# Antibody Fv mutations against a bacterial cyclase

Target, a bacterial cyclase (residues unprefixed): MYRIIVTAEVEDAKKWEKGFRTHGDLFRDQTITALHFTVTKQNEACLYIECDDADTYFKLMDSDATAKAMKFDGVKRETVKIYQLDKVFDL

Starting Fv (heavy chain H:, light chain L:, each numbered sequentially): VH: QVQLVQSGAEVKKPGASVKVSCKVSGYTLTDYDIHWVRQAPGKGLEWMGGFYTKLDDLIYAQKFQGRVTMTEDTSTDTAYMELSSLRSEDTAVYYCATLGSEDELPGAFDPWGRGTLVTVSS VL: QSALTQPPSASGSPGQSVTISCTGTSSDVELYGYLSWYQQHPGKAPKLMIYEVSKRPSGVPDRFSGSKSGNTASLTVSGLQAEDEADYYCSSSSRFQGTSVFGTGTKVTVL

In silico complex, binder last:
């Protein structure tokens, strides 16, 4: 199990979410098992992702299919940041 | 085997513009992702930007945003890179290169043009 | 834009091996892209030696090998020959960001 944060700027929050919700098959191919997200009124998207295979996830993030999906949704692709959460603070 | 044929060396004064050409020889330009990379004398390689033809995208490196314009002429199968407001530090060899698709040499630059020397001097 | 850090120089005698490192200077995103290596002789265009971390294009001898561990990629030149004296650059290309970055370069000298 891997935990990943993705942030990006989008052109329009409503257009983005409408398109984003259509990519279920792509997300399953990326080995995503849980996906929680928000988009702000400033057109900022933030995703929390759990996946089974980080190598497959990152490889498919660089695929044409993912790039086309991001372009369709109006993601400003140059703004995308990906953080793999690797540290734990035990409470 | 695709070949990239670049225009000849240029000498420019500060403040001028330069337009370097890159002809795709024997093949169709729109089958390739043409990118531009420069190298100042004695320095490393510096990516400037390029086309992603399947995505209908053109991306410029942030450092050159506002000064660089990349275009393509499909009637002559020629890509162009124009750099404006030239400074002495823009003196470099300018290469065009093909960025591989996800199906062939993904993320790799191959082939390269021979380079175009642009000298900016007062 | 971040750069990939390489040692400025490396050297070896004929027949020895040299290894050149290429380390990301920012987030892991730069190293999760496509990674390639280039050889450049003086006055010549760069030549692709390795793509996708460890794959050799046709015509590149198998004494050139690539690997990656964490945020560091490596090019190893075994059986060093005089013609291997050149500058070497790594590169990372991110298709989802649409950006590419080159390493700082390593001059390999054959003693």
């Amino acid at each position: 199990m891997y935990r990943i944060i993705v942030t990006a700027e989008v052109e329009d929050a409503k257009k983005w979410e409408k398109g984003f919700r259509t990519h279920g098959d792509l997300f399953r191919d990326q080995t995503i098992t849980a996906l929680h997200f928000t988009v702000t009124k400033q057109n900022e998207a933030c995703l929390y992702i759990e996946c089974d295979d980080a190598d497959t996830y990152f490889k498919l993030m660089d695929s044409d299919a993912t790039a086309k999906a991001m372009k369709f949704d109006g993601v400003k692709r140059e703004t995308v940041k990906i953080y793999q959460l690797d540290k734990v603070f035990d409470l | 085997q695709v070949q990239l044929v670049q225009s000849g060396a240029e000498v420019k004064k500060p403040g001028a513009s330069v337009k370097v050409s890159c002809k795709v020889s024997g093949y169709t330009l729109t089958d390739y992702d043409i990118h531009w990379v420069r190298q100042a004398p004695g320095k490393g390689l510096e990516w400037m930007g390029g086309f992603y033809t399947k995505l209908d995208d053109l991306i410029y490196a942030q450092k050159f945003q506002g000064r660089v314009t990349m275009t393509e002429d499909t009637s002559t199968d020629t890509a162009y890179m124009e750099l404006s407001s030239l400074r002495s530090e823009d003196t470099a060899v300018y290469y065009c290169a093909t960025l591989g698709s996800e199906d062939e040499l993904p993320g790799a630059f191959d082939p390269w043009g021979r380079g175009t020397l642009v000298t900016v001097s007062s | 834009q971040s750069a990939l850090t390489q040692p400025p120089s490396a050297s070896g005698s004929p027949g020895q091996s040299v290894t050149i490192s290429c380390t990301g200077t920012s987030s892991d995103v730069e190293l999760y892209g496509y990674l390639s290596w280039y050889q450049q002789h003086p006055g010549k265009a760069p030549k692709l030696m390795i793509y996708e971390v460890s794959k050799r294009p046709s015509g590149v001898p198998d004494r050139f090998s690539g690997s990656k561990s964490g945020n560091t990629a490596s090019l190893t030149v075994s059986g060093l020959q005089a013609e291997d004296e050149a500058d070497y650059y790594c590169s990372s290309s991110s298709r989802f960001q649409g950006t590419s970055v080159f390493g700082t370069g390593t001059k390999v000298t054959v003693l």

All structures here are predictions, and every binding outcome is computed from them rather than measured.

## L:E30R and L:R95W

Together, L:E30R and L:R95W are predicted to strengthen binding. In CDR-L3, L:R95 forms a salt bridge with D64. Tryptophan gives that up but hydrogen-bonds to D62 and lies against M70 and R77 in a shifted pose, so a broad ring may suit this spot better than a charge. Position L:30 in CDR-L1 makes no lasting contact with either side chain, though its share cannot be separated here. This mutant becomes the working design.

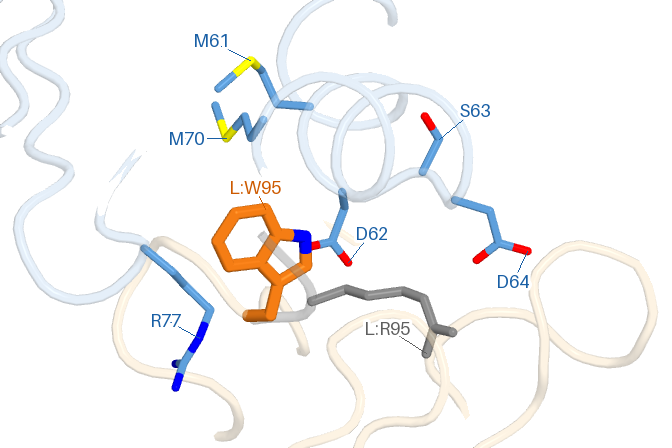
L:R95W near D62, D64, M70 and R77, with the old side chain gray, the new one orange and target residues blue. Only one of the repeated predictions is pictured each time, with dashes for its possible hydrogen bonds; only those that persist from model to model count as bonds in the text.

## L:Y32T

Predicted affinity is lower with L:Y32T. The CDR-L1 tyrosine covers A54, D55, F58 and Q84, whereas threonine only grazes D62. L:R30 picks up D55, F58 and Q84, apparently without making up for the ring. The tyrosine stays.

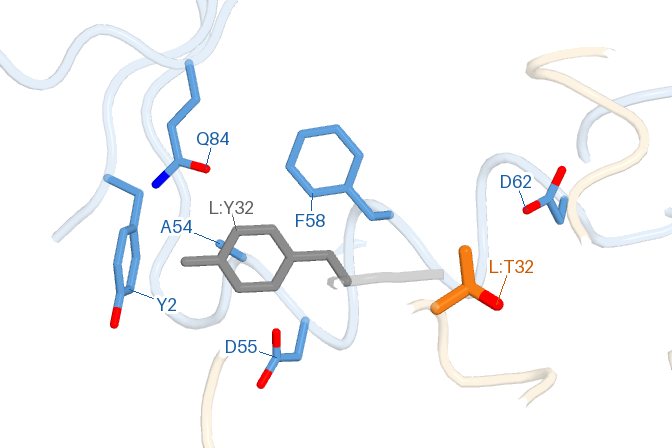
L:Y32T with A54, D55, F58, D62 and Q84.

## H:L55T

The H:L55T mutant outperforms the working design in silico. Leucine at this CDR-H2 position rests on R77, while threonine sits against A67 and makes a backbone hydrogen bond to K71. The smaller side chain may let the loop settle closer to that helix. Elsewhere, L:S94 gains a hydrogen bond to D62. The mutation is carried forward.

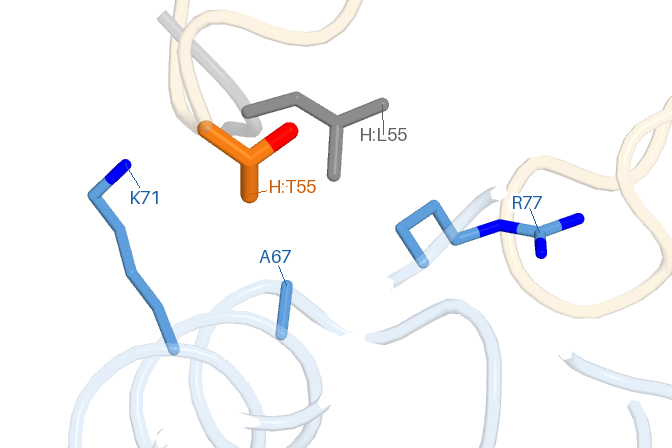
H:L55T with A67, K71 and R77.

## H:E102D and L:S94R

Combining H:E102D with L:S94R is predicted to diminish binding. The shorter CDR-H3 acid adds backbone-mediated hydrogen bonds with D64 and A65. In CDR-L3, arginine replaces the serine's hydrogen bond to D62 with a salt bridge. Both look favorable, but L:W95 loses its backbone bond to D62, perhaps through crowding. Neither mutation is kept.

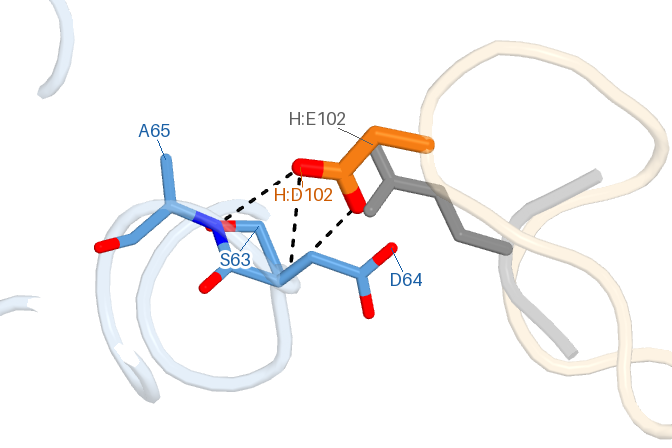
H:E102D with S63, D64 and A65.

## H:T55K, L:Y32W and L:S93L

With H:T55K, L:Y32W and L:S93L, predicted affinity is far lower. The mutant cannot be placed reliably on the target, so its contacts are unknown. All three side chains grow, and lysine brings positive charge to a position beside K71. Crowding or repulsion is plausible, and the set is dropped.

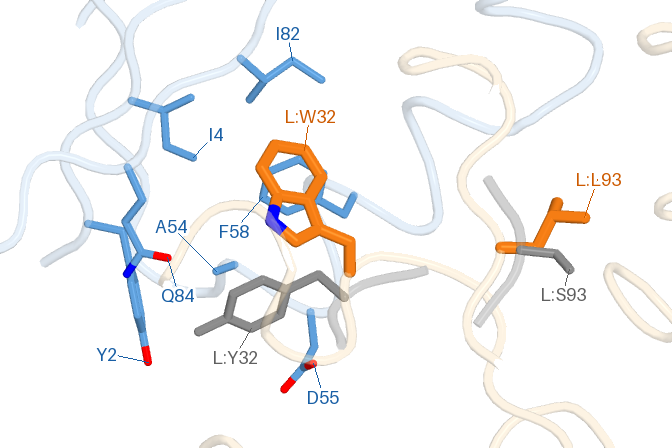
L:Y32W and L:S93L laid onto the earlier design's pose, near A54, D55, F58 and I82.

## H:E102R, L:V29I and L:G98S

The trio H:E102R, L:V29I and L:G98S is predicted to be highly damaging. Arginine might seem a better neighbor for D64 than glutamate, but the model finds no dependable binding arrangement. L:V29 normally contacts F58 and Q84, and L:G98 lies at the edge of R77. Any of the three could be responsible, and none is adopted.

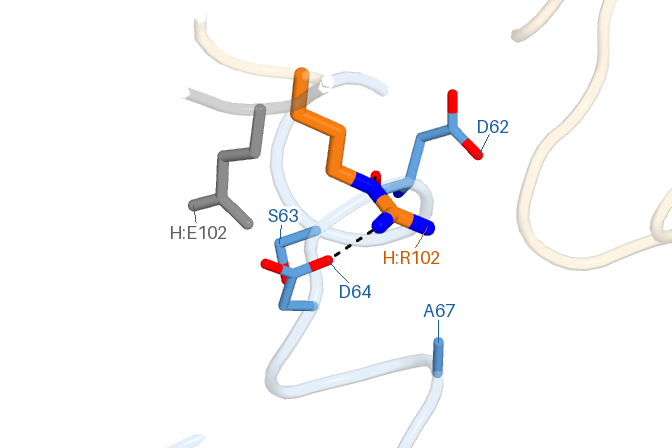
H:E102R with D62, S63, D64 and A67.

## L:Y32M

L:Y32M underperforms in silico. Methionine holds on to F58 but loses A54 and D55. As with threonine, the likely cost in this pose is the broad surface of the aromatic ring. The working design is unchanged.

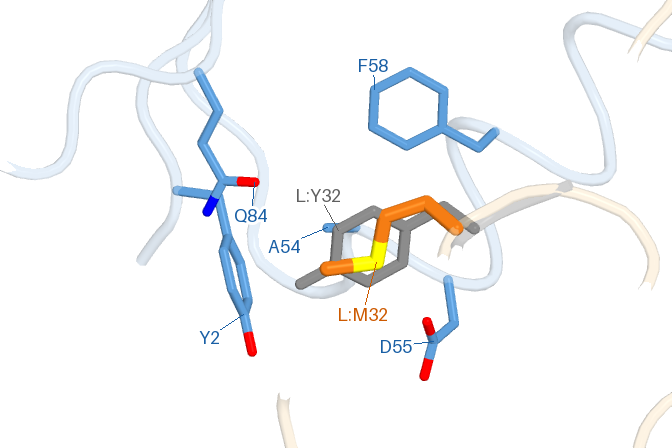
L:Y32M with A54, D55, F58 and Q84.

## H:K54A, H:E102D and L:F96I

H:K54A, H:E102D and L:F96I are jointly predicted to boost binding. In CDR-H2, alanine sacrifices a salt bridge with D64 but fits against D64 and K68. H:D102 again adds hydrogen bonds with D64 and A65. In CDR-L3, isoleucine keeps M61, V80 and the backbone bonds to D62 and R77, while releasing V6, F58, M70 and I82.

The pose shifts: H:D57 pairs with K71, and L:Y32 leaves A54 and D55. Three smaller side chains may allow a better overall fit, though none can be credited alone. All three enter the working design.

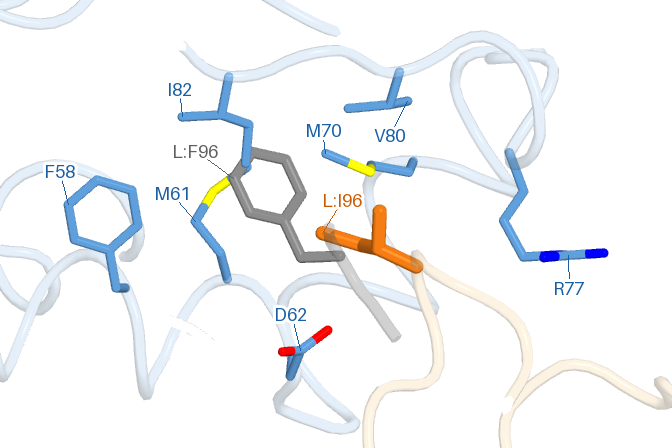
L:F96I with F58, M61, M70, V80 and I82.

## H:D57T, L:S94D and L:G98R

The mutant carrying H:D57T, L:S94D and L:G98R is predicted to weaken binding sharply. Threonine loses the CDR-H2 salt bridge to K71, and L:D94 lacks the serine's bond to D62. L:R98 gains a salt bridge with D64 but sits near the similarly charged R77. The exchange appears unfavorable and is discarded.

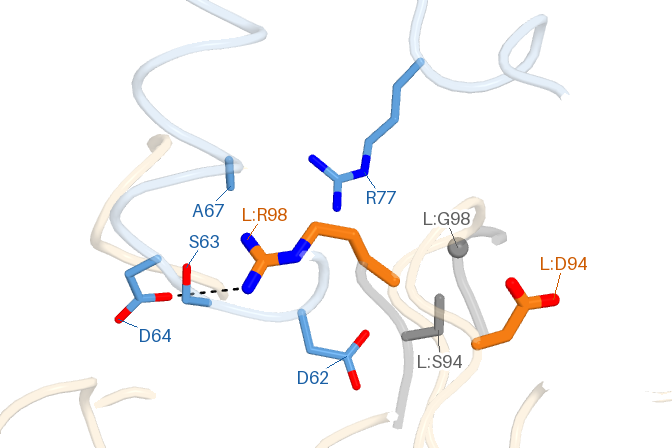
L:G98R and L:S94D with D62, D64, A67 and R77.

## H:D56W and L:S94R

Pairing H:D56W with L:S94R lowers predicted affinity. Neither residue at H:56 engages the target consistently. L:R94 again forms a salt bridge with D62 without a net benefit, though the tryptophan could have an indirect cost. Both are left out.

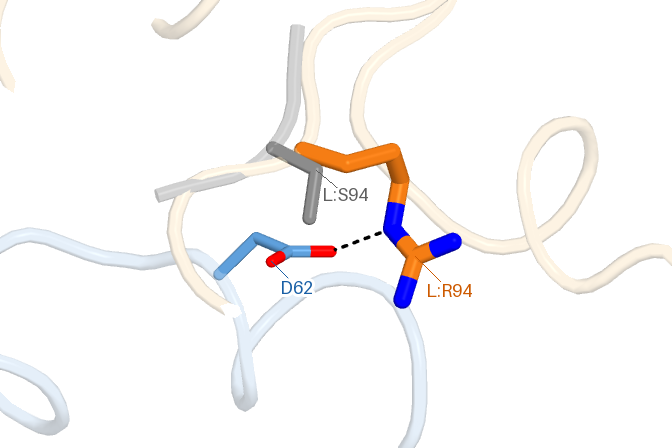
L:S94R with D62.

## L:R30V, L:S93H and L:S94K

L:R30V, L:S93H and L:S94K together underperform by a wide margin in silico. In the current pose, L:R30 lies along F58 and I82, which the shorter valine hardly reaches. Histidine, like the serine before it, only brushes D62. Lysine loses the L:S94 hydrogen bond and forms no salt bridge in return. The lost packing and bond probably both count, and the working design stands.

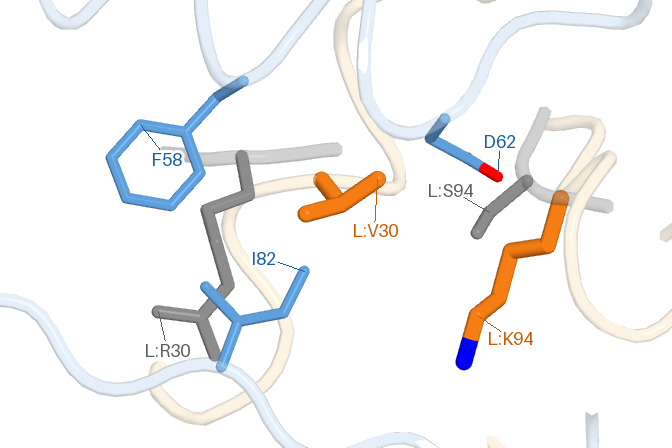
L:R30V and L:S94K with F58, D62 and I82.

## H:L58I, L:Y32M and L:Q97L

Predicted affinity is much lower for H:L58I with L:Y32M and L:Q97L. H:L58 and, by now, L:Y32 have no persistent target contact, and L:Q97 merely skims R77. None of the replacements engages the target, so direct contacts explain little. The losses elsewhere, including H:I59 on R77, may reflect altered loop shapes. The mutant is set aside.

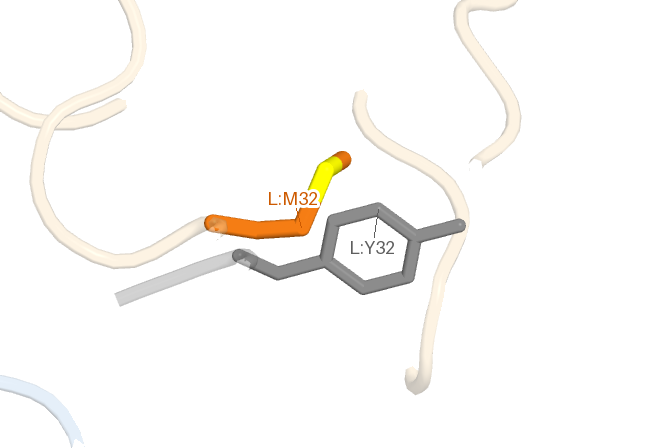
L:Y32M, with no target residue close enough to be drawn.

## L:S94G

On its own, L:S94G is predicted to diminish binding greatly. Glycine removes the hydrogen bond to D62, and no other contact changes. This points to the serine hydroxyl as important, although glycine may also loosen CDR-L3. Serine is retained.

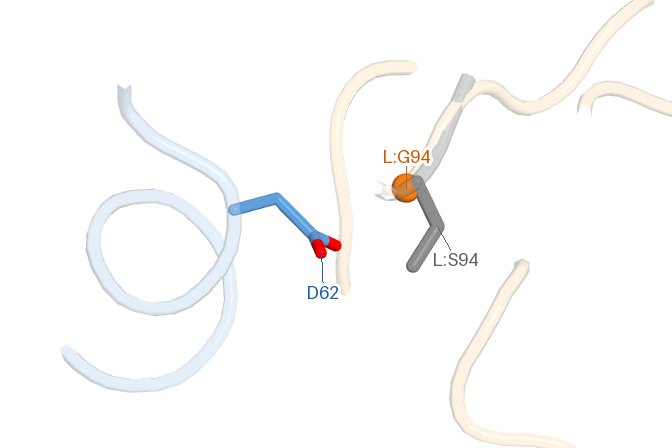
L:S94G with D62.

## H:L58I and L:S94R

The combination of H:L58I and L:S94R is predicted to be very damaging. Here arginine scarcely meets D62, and the neighboring L:W95 trades its contact with M70 for one with D62. H:I58 stays clear of the target. Disturbance of CDR-L3 is a likely cause, but an indirect heavy-chain effect remains possible. Neither is kept.

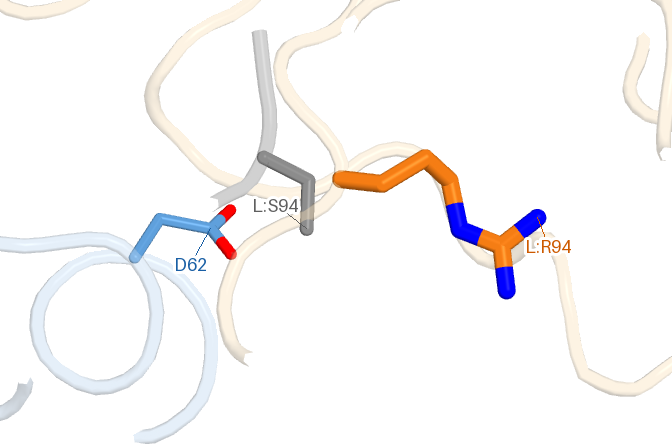
L:S94R next to D62.

## H:A54K, L:S94E and L:W95F

H:A54K, L:S94E and L:W95F are predicted to weaken binding substantially. Lysine touches D64 without recovering its old salt bridge, and loses K68. Glutamate puts negative charge beside D62. Phenylalanine lies along D62, S63 and D64, abandoning the tryptophan's packing on A67, M70 and R77. Each could contribute, and all are rejected.

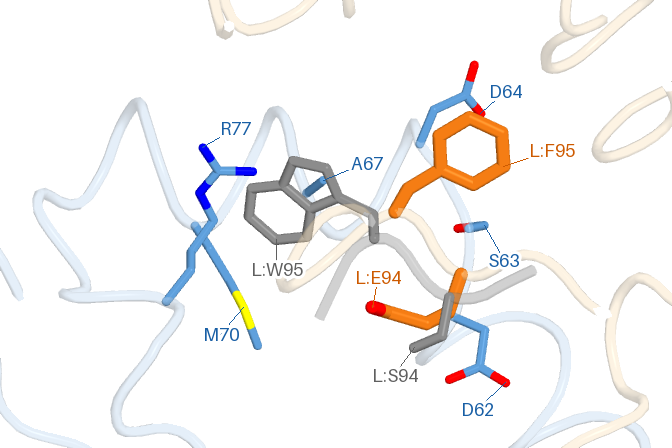
L:W95F and L:S94E with D62, D64, A67, M70 and R77.

## H:T55G and L:G33A

With H:T55G and L:G33A, the design heavily underperforms in silico. Glycine gives up most of the threonine's contact with A67 and K71. The CDR-L1 alanine gains K59, but the salt bridges from H:D57 to K71 and framework L:K68 to D55 disappear. New ones from H:D56 and H:D57 seem not to compensate, and the pair is dropped.

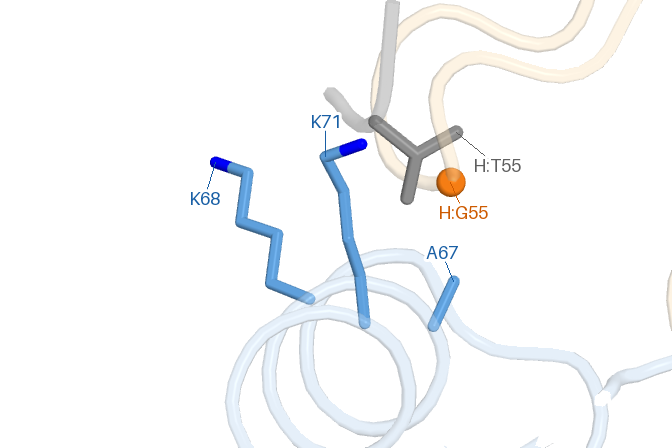
H:T55G with A67, K68 and K71.

## L:W95R

Reverting with L:W95R alone gives far lower predicted affinity. Arginine restores the salt bridge with D64 but loses the ring's packing against A67, M70 and R77. This supports the inference that broad packing is worth more here than a charge pair. Tryptophan remains.

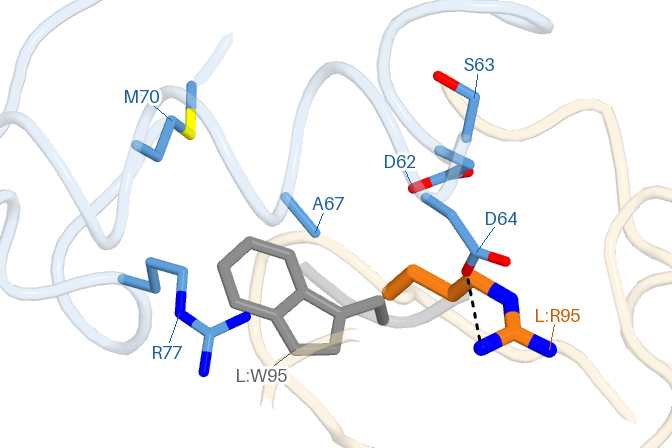
L:W95R with D62, D64, A67, M70 and R77.

## H:D57N, L:S94G and L:G98V

Together, H:D57N, L:S94G and L:G98V are predicted to diminish binding severely. Neutral asparagine loses the salt bridge to K71, and glycine again loses the bond to D62. Valine finds no contact, while L:I96 loses its backbone bond to R77. Since L:S94G is very costly alone, the other two cannot be judged. None is carried forward.

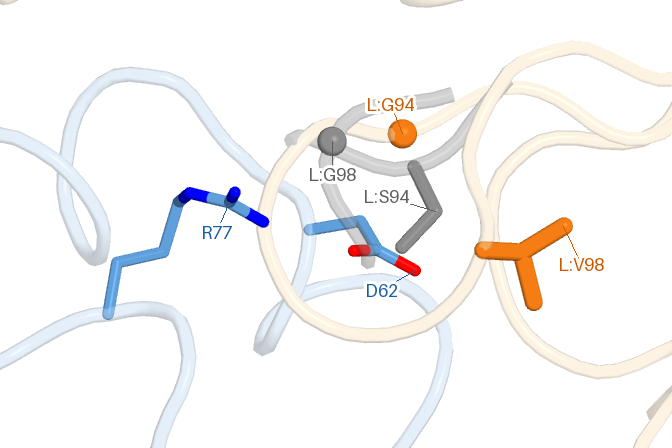
L:S94G and L:G98V with D62 and R77.

## The resulting design

The best design carries H:K54A, H:L55T, H:E102D, L:E30R, L:R95W and L:F96I. It far outperforms the starting Fv in silico, with a confidently modelled interface.

Final sequence: VH: QVQLVQSGAEVKKPGASVKVSCKVSGYTLTDYDIHWVRQAPGKGLEWMGGFYTATDDLIYAQKFQGRVTMTEDTSTDTAYMELSSLRSEDTAVYYCATLGSDDELPGAFDPWGRGTLVTVSS VL: QSALTQPPSASGSPGQSVTISCTGTSSDVRLYGYLSWYQQHPGKAPKLMIYEVSKRPSGVPDRFSGSKSGNTASLTVSGLQAEDEADYYCSSSSWIQGTSVFGTGTKVTVL

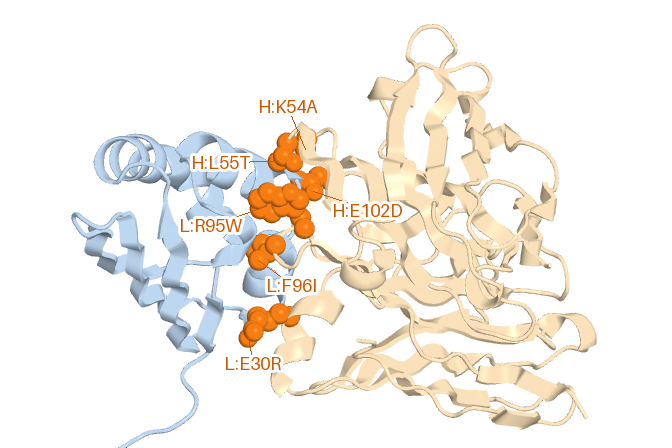
The final complex, with the target pale blue, the binder pale orange and side chains that differ from the start as orange spheres.

## What the target wants

The predictions favor a binder that covers the largely helical surface from D55 to R77, anchored by CDR-L3. The clearest preferences are tryptophan at L:95 against A67, M70 and R77, serine at L:94 to hydrogen-bond with D62, and a compact threonine at H:55 against A67 and K71.

With less certainty, they favor a hydrophobic L:96 at M61 and V80, a small H:54 at D64 and K68, and a long L:30 across F58 and I82. An acid suits H:57 opposite K71, and aspartate at H:102 hydrogen-bonds to the backbone of D64 and A65 despite the nearby like charge. H:I59 on R77, L:Y34 on K59, D62 and S63, and salt bridges from L:E52 to K59 and L:K68 to D55 complete the interface but are never varied.

The predictions argue against replacing L:S94, trimming L:Y32 while it covers F58, or adding positive charge simply because D62 and D64 are acidic. At this site, close packing and well-placed hydrogen bonds appear to matter more than extra salt bridges.